User: The target is a Trigger factor C-terminal domain-containing protein from Nitrospirota.

Target sequence: MTRLKVEAKDNKEVSQLMQSAIQAEIKRIEIGLNSTNRIIAEFEKKYGISSEKFVKDFAVGDLKGKDEEYAKWADALKLKKRMEDDLKKLKEVEIENVSFFRG

Starting nanobody, numbered sequentially along the chain: QVQLVESGGGLVQAGGSLRLSCAASGSISNIASTGWYRQAPGKQRELVAVIFRNGKLTYADSVEGRSTISSDNAKNTVYLQLSSLKPEDTAVYYCNAMQRRGGDGPRFEDYWGQGTQVTVSS

The predicted pose of the binder on its target:
Amino acid sequence: MTRLKVEAKDNKEVSQLMQSAIQAEIKRIEIGLNSTNRIIAEFEKKYGISSEKFVKDFAVGDLKGKDEEYAKWADALKLKKRMEDDLKKLKEVEIENVSFFRG
Amino acid sequence: QVQLVESGGGLVQAGGSLRLSCAASGSISNIASTGWYRQAPGKQRELVAVIFRNGKLTYADSVEGRSTISSDNAKNTVYLQLSSLKPEDTAVYYCNAMQRRGGDGPRFEDYWGQGTQVTVSS
Repeated sequence: MTRLKVEAKDNKEVSQLMQSAIQAEIKRIEIGLNSTNRIIAEFEKKYGISSEKFVKDFAVGDLKGKDEEYAKWADALKLKKRMEDDLKKLKEVEIENVSFFRG
Repeated sequence: QVQLVESGGGLVQAGGSLRLSCAASGSISNIASTGWYRQAPGKQRELVAVIFRNGKLTYADSVEGRSTISSDNAKNTVYLQLSSLKPEDTAVYYCNAMQRRGGDGPRFEDYWGQGTQVTVSS
């Protein structure tokens, strides 16, 4: 769990804007995942193997001299993992308003 | 807890239209967004459309211009109107609600319906 502390004169309004921005970013990333998943699915369909098998076999096999297409598949899988990790982090953010003056 | 019940799915010919409904019940305070996702066989679930509490709308590129998301807050219901349907729109459509939570728990919590099948024949 990640907490963001907001300390400002208008911290309720700033907190609401930050929450809205985080939510919008979550949905933006989900839209990007739509596209990345379609790219991955097309590779899996084209080569008739799962991405799990692709990663396992090419981690053991030789990728040197292979065409740009195999690199694109691997990059899409890395991007997907990054996006999924970012979604998890953003969904765990909690915003806490902190009094500007204690007391 | 938030319960979501989808309805309105079915079999339709290409070029046709469907209106999906998602009724929300239970502890529905602080829902920040309600949206529709879909999952075709052998594919990952993807976002279709979202309506935020402030009224902002977001659509996936694949359905932009062919879909409209709307809400009826008096009925706690969100609708997805799909038109000009294509065979690639065939999927189970799921309603999702993101609830904003305070305290020590997760900041946003997702709730899902059981899904409604949409099948578009060519």

All structures and binding effects discussed here are computed, not measured.

The first candidate is Val50Gln + Gly105Tyr. The binder's Val50, in CDR2, rests against target Lys27, and its Gly105, in CDR3, grazes target Met1. Is this affinity-enhancing, affinity-reducing or affinity-neutral?

Reply: Strongly affinity-reducing, by prediction, with no reliable binding pose. Glutamine may lose valine's nonpolar contact, or tyrosine may crowd the loop, but the two effects cannot be separated.

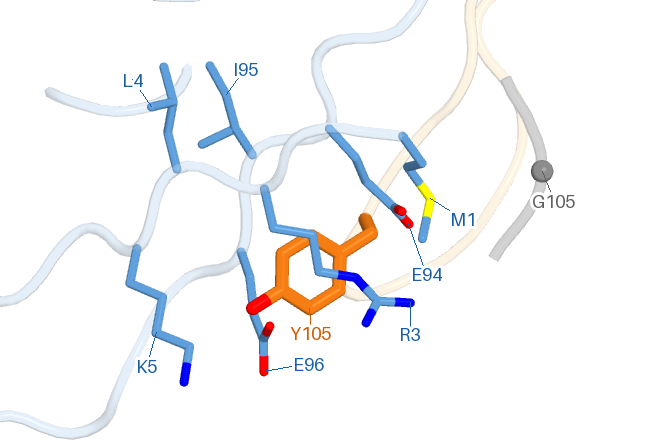
Gly105Tyr near target Met1, Arg3 and Glu94, with the old residue gray, the new one orange and the target's residues blue. These views use one predicted model apiece and draw its polar contacts as dashes; the discussion ignores those that don't recur across predictions.

User: Phe52 in CDR2 lies against target Gln23 and Lys27. Will Phe52Trp let the binder engage the target more strongly?

Reply: No, far less strongly in the prediction. No convincing complex forms, which suggests that the larger indole does not fit against this target helix.

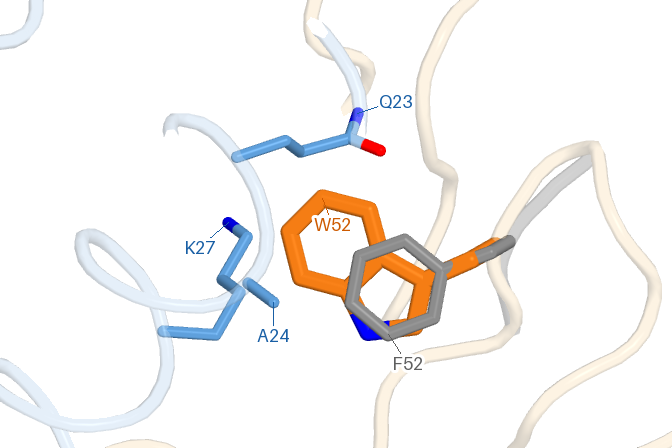
Phe52Trp beside target Gln23, Ala24 and Lys27.

User: In CDR3, Gly102 brushes target Glu94, and Asp110 forms a salt bridge with target Lys91. What is the expected binding outcome of Gly102Phe + Asp110Leu?

Reply: Probably much diminished binding, and the binder has no dependable placement. Leucine cannot keep the salt bridge, a plausible cause, though replacing the flexible glycine may also hurt.

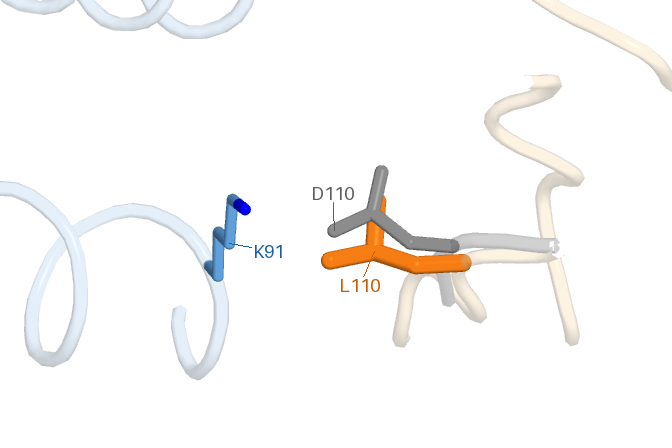
Asp110Leu beside target Lys91.

User: Gly103 in CDR3 lightly touches target Met1, Arg3 and Glu94, while binder Pro106 skims target Lys91. How would you categorise Gly103Trp + Pro106Leu?

Reply: As sharply reducing predicted affinity, with no credible pose. Such faint contacts explain little, but glycine and proline may help shape the loop.

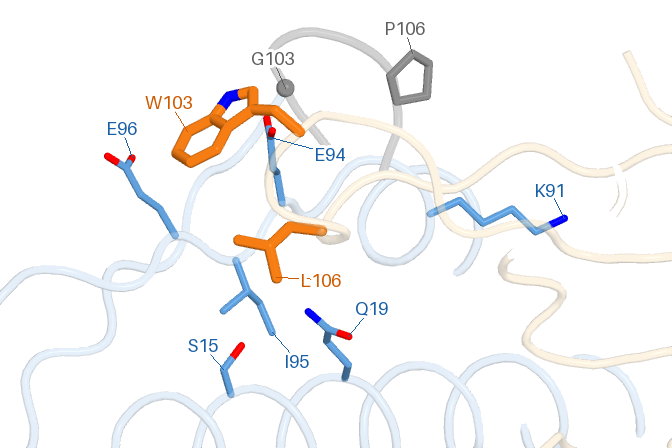
Gly103Trp + Pro106Leu near target Gln19, Lys91 and Glu94.

User: Arg107 in CDR3 makes a backbone-to-backbone hydrogen bond with target Lys91 and lies along target Glu92, Val93 and Glu94. Will Arg107Glu strengthen engagement?

Reply: Yes, modelled binding is stronger, and this becomes the parent sequence for the next changes. Glu107 pairs its backbone with target Val93, hydrogen-bonds to target Gln19 and the Ile95 backbone, and contacts target Glu94 and Ile95. Binder Met98 also gains contact with target Gln23. A better fit along the target's strand may account for the gain.

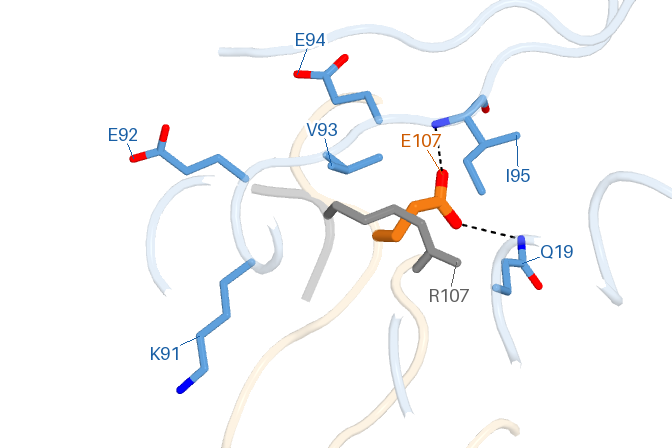
Arg107Glu with target Gln19 and Lys91 through Ile95.

User: Ala32 in CDR1 just reaches target Gln23, and binder Phe52 now covers target Gln23, Ala24 and Lys27. What is expected of Ala32Arg + Phe52Tyr?

Reply: Probably far weaker binding, without a trustworthy pose. Tyrosine's hydroxyl could crowd position 52, as tryptophan may, but the long arginine could equally be responsible.

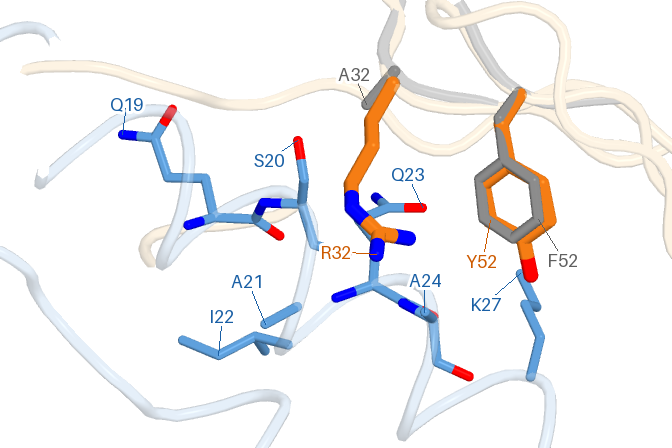
Ala32Arg + Phe52Tyr near target Gln23, Ala24 and Lys27.

User: In CDR3, Arg100 contacts and hydrogen-bonds to target Gln19, Gly105 grazes target Glu94, and Phe108 sits against target Gln19, Ile22 and Gln23. Categorise Arg100Trp + Gly105Pro + Phe108Leu.

Reply: Heavily affinity-reducing, as computed. The binder shifts, putting Trp100 on target Lys45 and Leu108 on target Gly48 and Ile49, while Pro105 has no lasting contact. Binder Glu107 loses its bonds to target Val93 and Ile95. Together, the changes seem to dislodge CDR3 from its site.

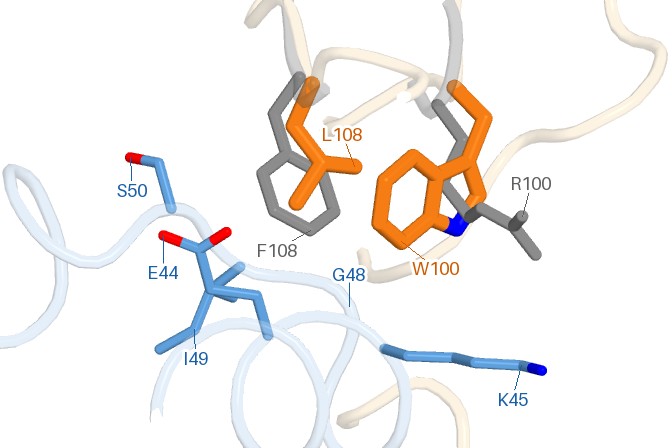
Arg100Trp + Phe108Leu with target Lys45, Gly48 and Ile49.

User: Thr58 in CDR2 touches target Ile31, while binder Glu107 holds target Gln19 and the Val93 to Ile95 strand. Will Thr58Val + Glu107Arg give stronger engagement?

Reply: Yes, it is predicted to, and this becomes the parent sequence. Val58 still touches target Ile31. The backbones of binder Arg107 and Phe108 bond to that of target Lys91, although binder Ser33 loses its hydrogen bond to target Gln23.

Restoring arginine leaves Thr58Val as the only difference from the start, so valine accounts for the gain over that sequence. Swapping a hydroxyl for a methyl probably suits the nonpolar isoleucine without adding much bulk.

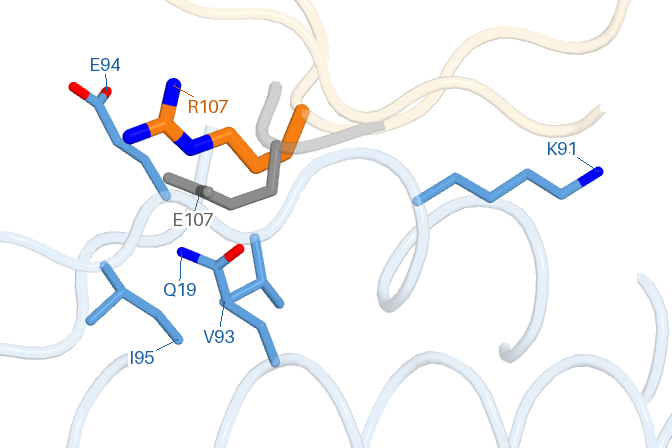
Glu107Arg with target Gln19, Lys91, Val93 and Glu94.

User: Ser33 in CDR1 now only brushes target Lys27. What is the expected outcome of Ser33Arg?

Reply: Probably greatly diminished binding, with no well-defined complex. A long, positive side chain may be both cramped here and repelled by that lysine.

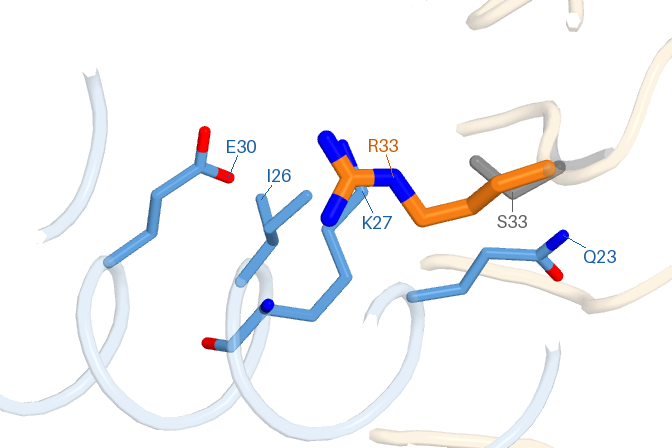
Ser33Arg near target Gln23, Ile26, Lys27 and Glu30.

User: Tyr59 in CDR2 has marginal contact with target Ile31, as binder Pro106 does with target Lys91. Which category fits Tyr59Ser + Pro106Leu?

Reply: Affinity-reducing, according to the prediction. Ser59 stays marginal, Leu106 gains a backbone hydrogen bond to target Gln19 and contact with target Ile95, and binder Phe108 also reaches that glutamine. These added contacts do not explain the decline. Losing proline's rigidity or tyrosine's support of the fold might.

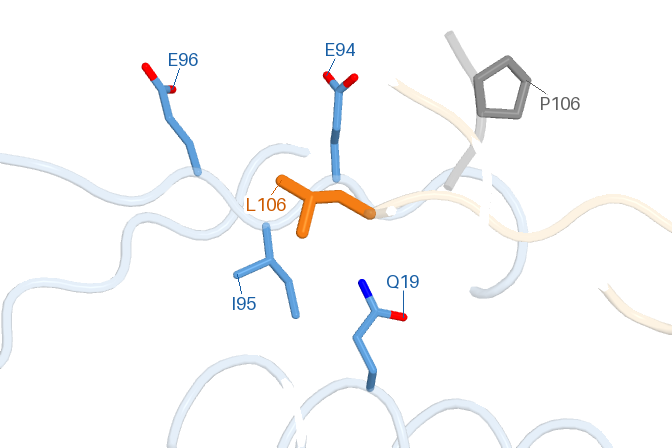
Pro106Leu with target Gln19, Glu94 and Ile95.

User: In CDR3, Met98 lies on target Gln23, Ile26 and Lys27, and Arg101 has no stable target contact. Binder Phe108 meets target Ile22, Gln23 and Ile26 and bonds to the Lys91 backbone. Will Met98Gln + Arg101Thr + Phe108Trp bind more strongly?

Reply: No, predicted binding is far weaker, and the pose is uncertain. Added polarity at 98 and bulk at 108 could disrupt packing around target Ile26, though no change is isolated.

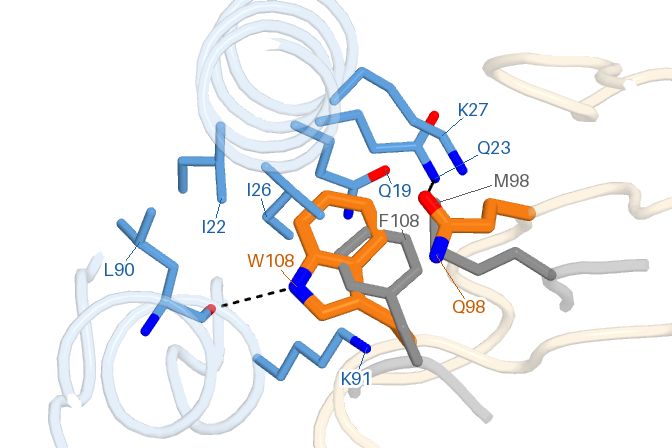
Met98Gln + Phe108Trp near target Ile22, Gln23, Ile26 and Lys91.

User: The binder's Ser33 skims target Lys27, its Pro106 skims target Lys91, and its Asp110 forms a salt bridge with Lys91. What outcome is expected for Ser33Gly + Pro106Ser + Asp110Glu?

Reply: Probably much poorer binding, with no settled placement. Glutamate keeps the charge, but its length may misalign the bridge, and the other changes may loosen their loops.

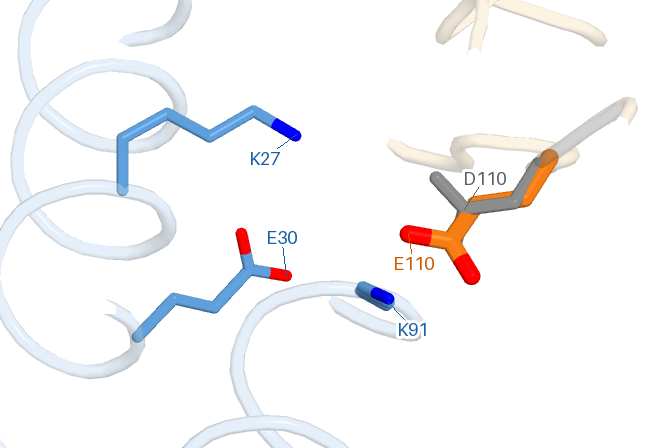
Asp110Glu near target Lys27, Glu30 and Lys91.

User: The binder's Ala32 grazes target Gln23, its Gln99 in CDR3 has no regular target partner, and its Arg100 rests on target Gln19. Categorise Ala32Gly + Gln99Arg + Arg100Tyr.

Reply: Affinity-enhancing in the prediction, so all three enter the parent sequence. Tyr100 contacts target Gln19 and Ile95 and hydrogen-bonds to the latter's backbone. Gly32 and Arg99 add no contacts. Binder Ser33 gains hydrogen bonds to target Gln23, and binder Asn96 bonds to target Lys27, which binder Met98 no longer touches. Tyrosine bridging helix and strand is a plausible reason, but its companions may help by reshaping the loops.

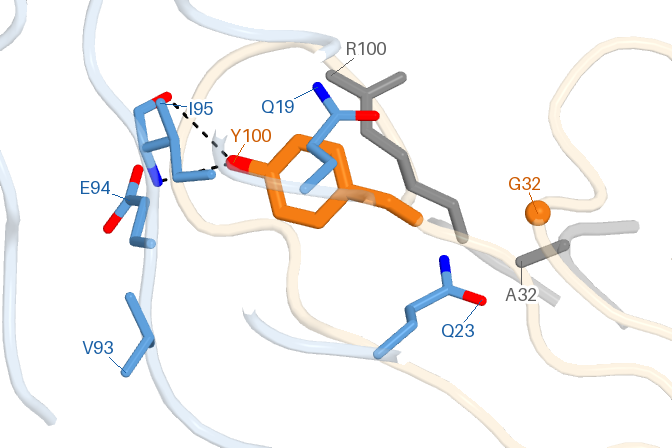
Ala32Gly + Arg100Tyr with target Gln19, Gln23 and Ile95.

User: Binder Met98 still presses against target Gln23 and Ile26. Will Met98Ala tighten binding?

Reply: No, modelled binding is much weaker. Ala98 hardly reaches target Gln23, and the backbone-mediated bonds from binder Ser33 to target Gln23 and binder Tyr100 to target Ile95 disappear. Methionine's long nonpolar chain probably fills space that steadies the surrounding interface.

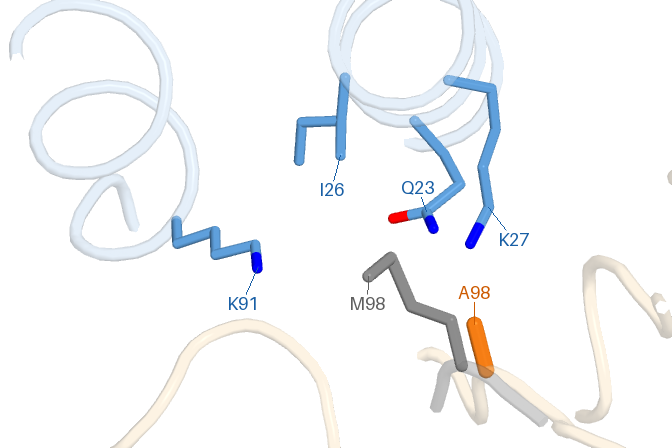
Met98Ala with target Gln23, Ile26 and Lys27.

User: Binder Gly32 brushes target Gln23. Binder Phe108 nestles among target Gln19, Ile22, Gln23 and Lys91, pairing backbones with the last. What is expected from Gly32Leu + Phe108Leu?

Reply: Probably severely diminished binding, and no reliable pose emerges. Both candidates containing Phe108Leu fare badly, hinting that the ring matters, but neither tests it alone.

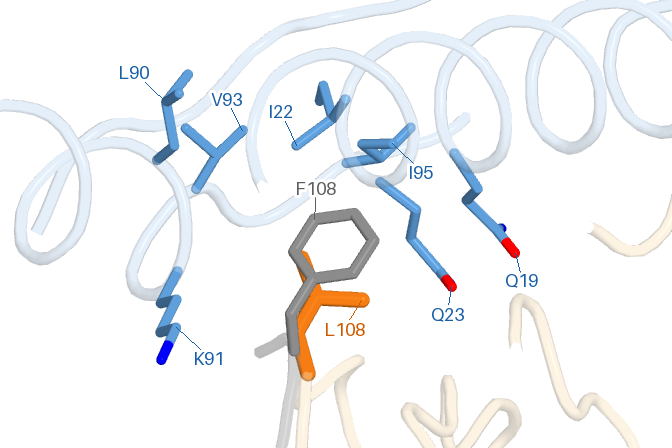
Phe108Leu near target Gln19, Ile22, Gln23 and Lys91.

User: The binder's Ser33 hydrogen-bonds to target Gln23, its Tyr100 bridges target Gln19 and Ile95, and its Pro106 now has no persistent contact. How do you categorise Ser33Glu + Tyr100Leu + Pro106His?

Reply: As greatly reducing computed affinity, with no convincing complex. Leucine lacks tyrosine's hydrogen-bonding hydroxyl, and glutamate brings bulk and charge to position 33. Either could hurt, as could losing the proline.

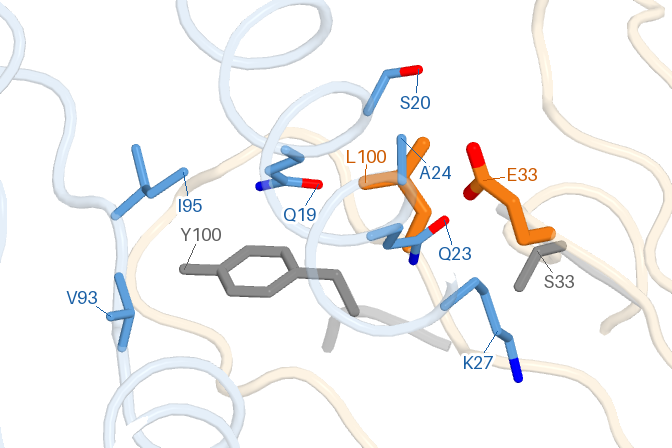
Ser33Glu + Tyr100Leu near target Gln19, Gln23 and Ile95.

User: Binder Ser33 uses both backbone and side chain to bond to target Gln23. Will Ser33His engage the target more strongly?

Reply: No, far less strongly, as predicted. His33 touches and hydrogen-bonds to target Gln23 and Lys27, but the backbone bond is gone. The contacts alone do not explain so large a drop, though accommodating the ring may strain the fit.

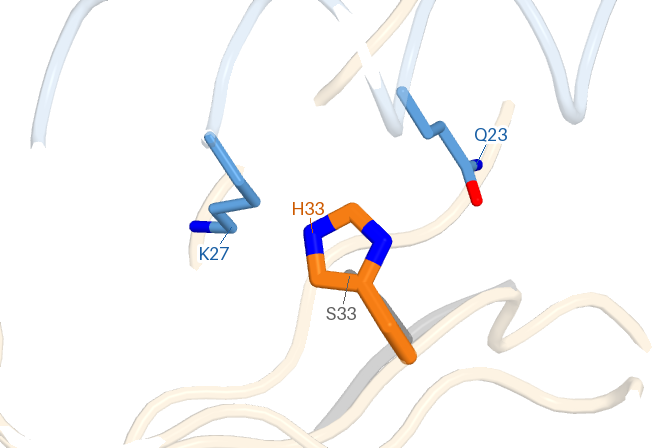
Ser33His with target Gln23 and Lys27.

User: With binder Ser33 making those same bonds, and Asp104 in CDR3 lacking any consistent target contact, what is the expected outcome of Ser33Asn + Asp104Leu?

Reply: Probably about unchanged binding, so the parent sequence stays. Asn33 hydrogen-bonds to target Gln23 without the backbone bond, and Leu104 finds no partner. Target Lys27 loses its bond to binder Asn96 but regains contact with binder Met98. A compact, neutral, polar residue appears tolerable at 33, unless the two changes offset each other.

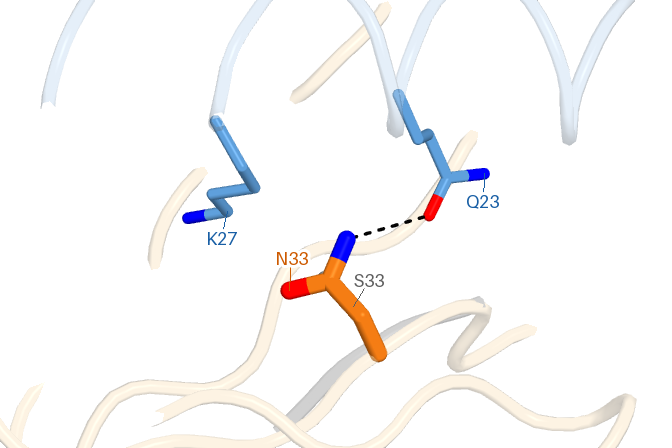
Ser33Asn with target Gln23 and Lys27.

User: Which sequence comes out best overall?

Reply: The one carrying Ala32Gly + Thr58Val + Gln99Arg + Arg100Tyr. Its predicted binding is far better than the starting nanobody's, with moderate confidence in the modelled interface.

Final sequence: QVQLVESGGGLVQAGGSLRLSCAASGSISNIGSTGWYRQAPGKQRELVAVIFRNGKLVYADSVEGRSTISSDNAKNTVYLQLSSLKPEDTAVYYCNAMRYRGGDGPRFEDYWGQGTQVTVSS

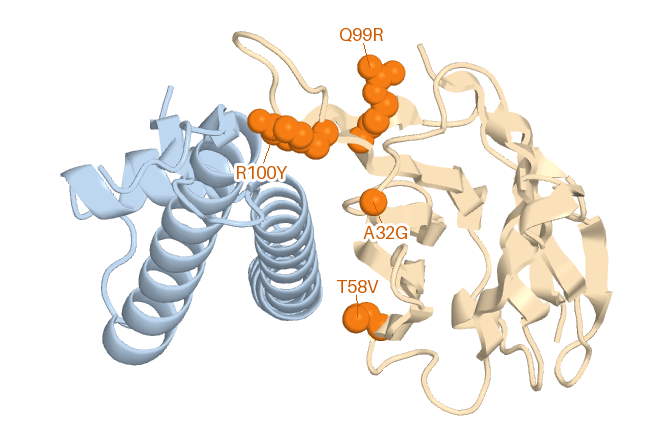
The final complex, with the target pale blue, the binder pale orange and side chains that differ from the start as orange spheres.

User: What does this target want from a binder?

Reply: The predictions favor closely fitted nonpolar side chains along its helical face. The clearest cases are binder Val58 on target Ile31, binder Met98 on target Gln23 and Ile26, and binder Phe52 on target Gln23, Ala24 and Lys27. Combined changes also point to aromatic rings in CDR3, with Phe108 against target Ile22 and Tyr100 linking target Gln19 to Ile95.

Polar contacts surround these. Binder position 33 favors a small, neutral hydrogen-bonding partner for target Gln23, and binder Asp110 pairs with target Lys91. Several framework contacts persist but are untested: Tyr37 with target Lys27 and Glu30, Glu46 with target Arg38, and Leu47 with target Ile31 and Asn34.

The predictions argue against tryptophan at binder position 52, alanine at 98, and bulky or charged residues at 33. Less certainly, they discourage replacing the binder's Pro106, Phe108, Asp110 or CDR3 glycines. Overall, they favor side chains that fit the available space over those that merely add contacts.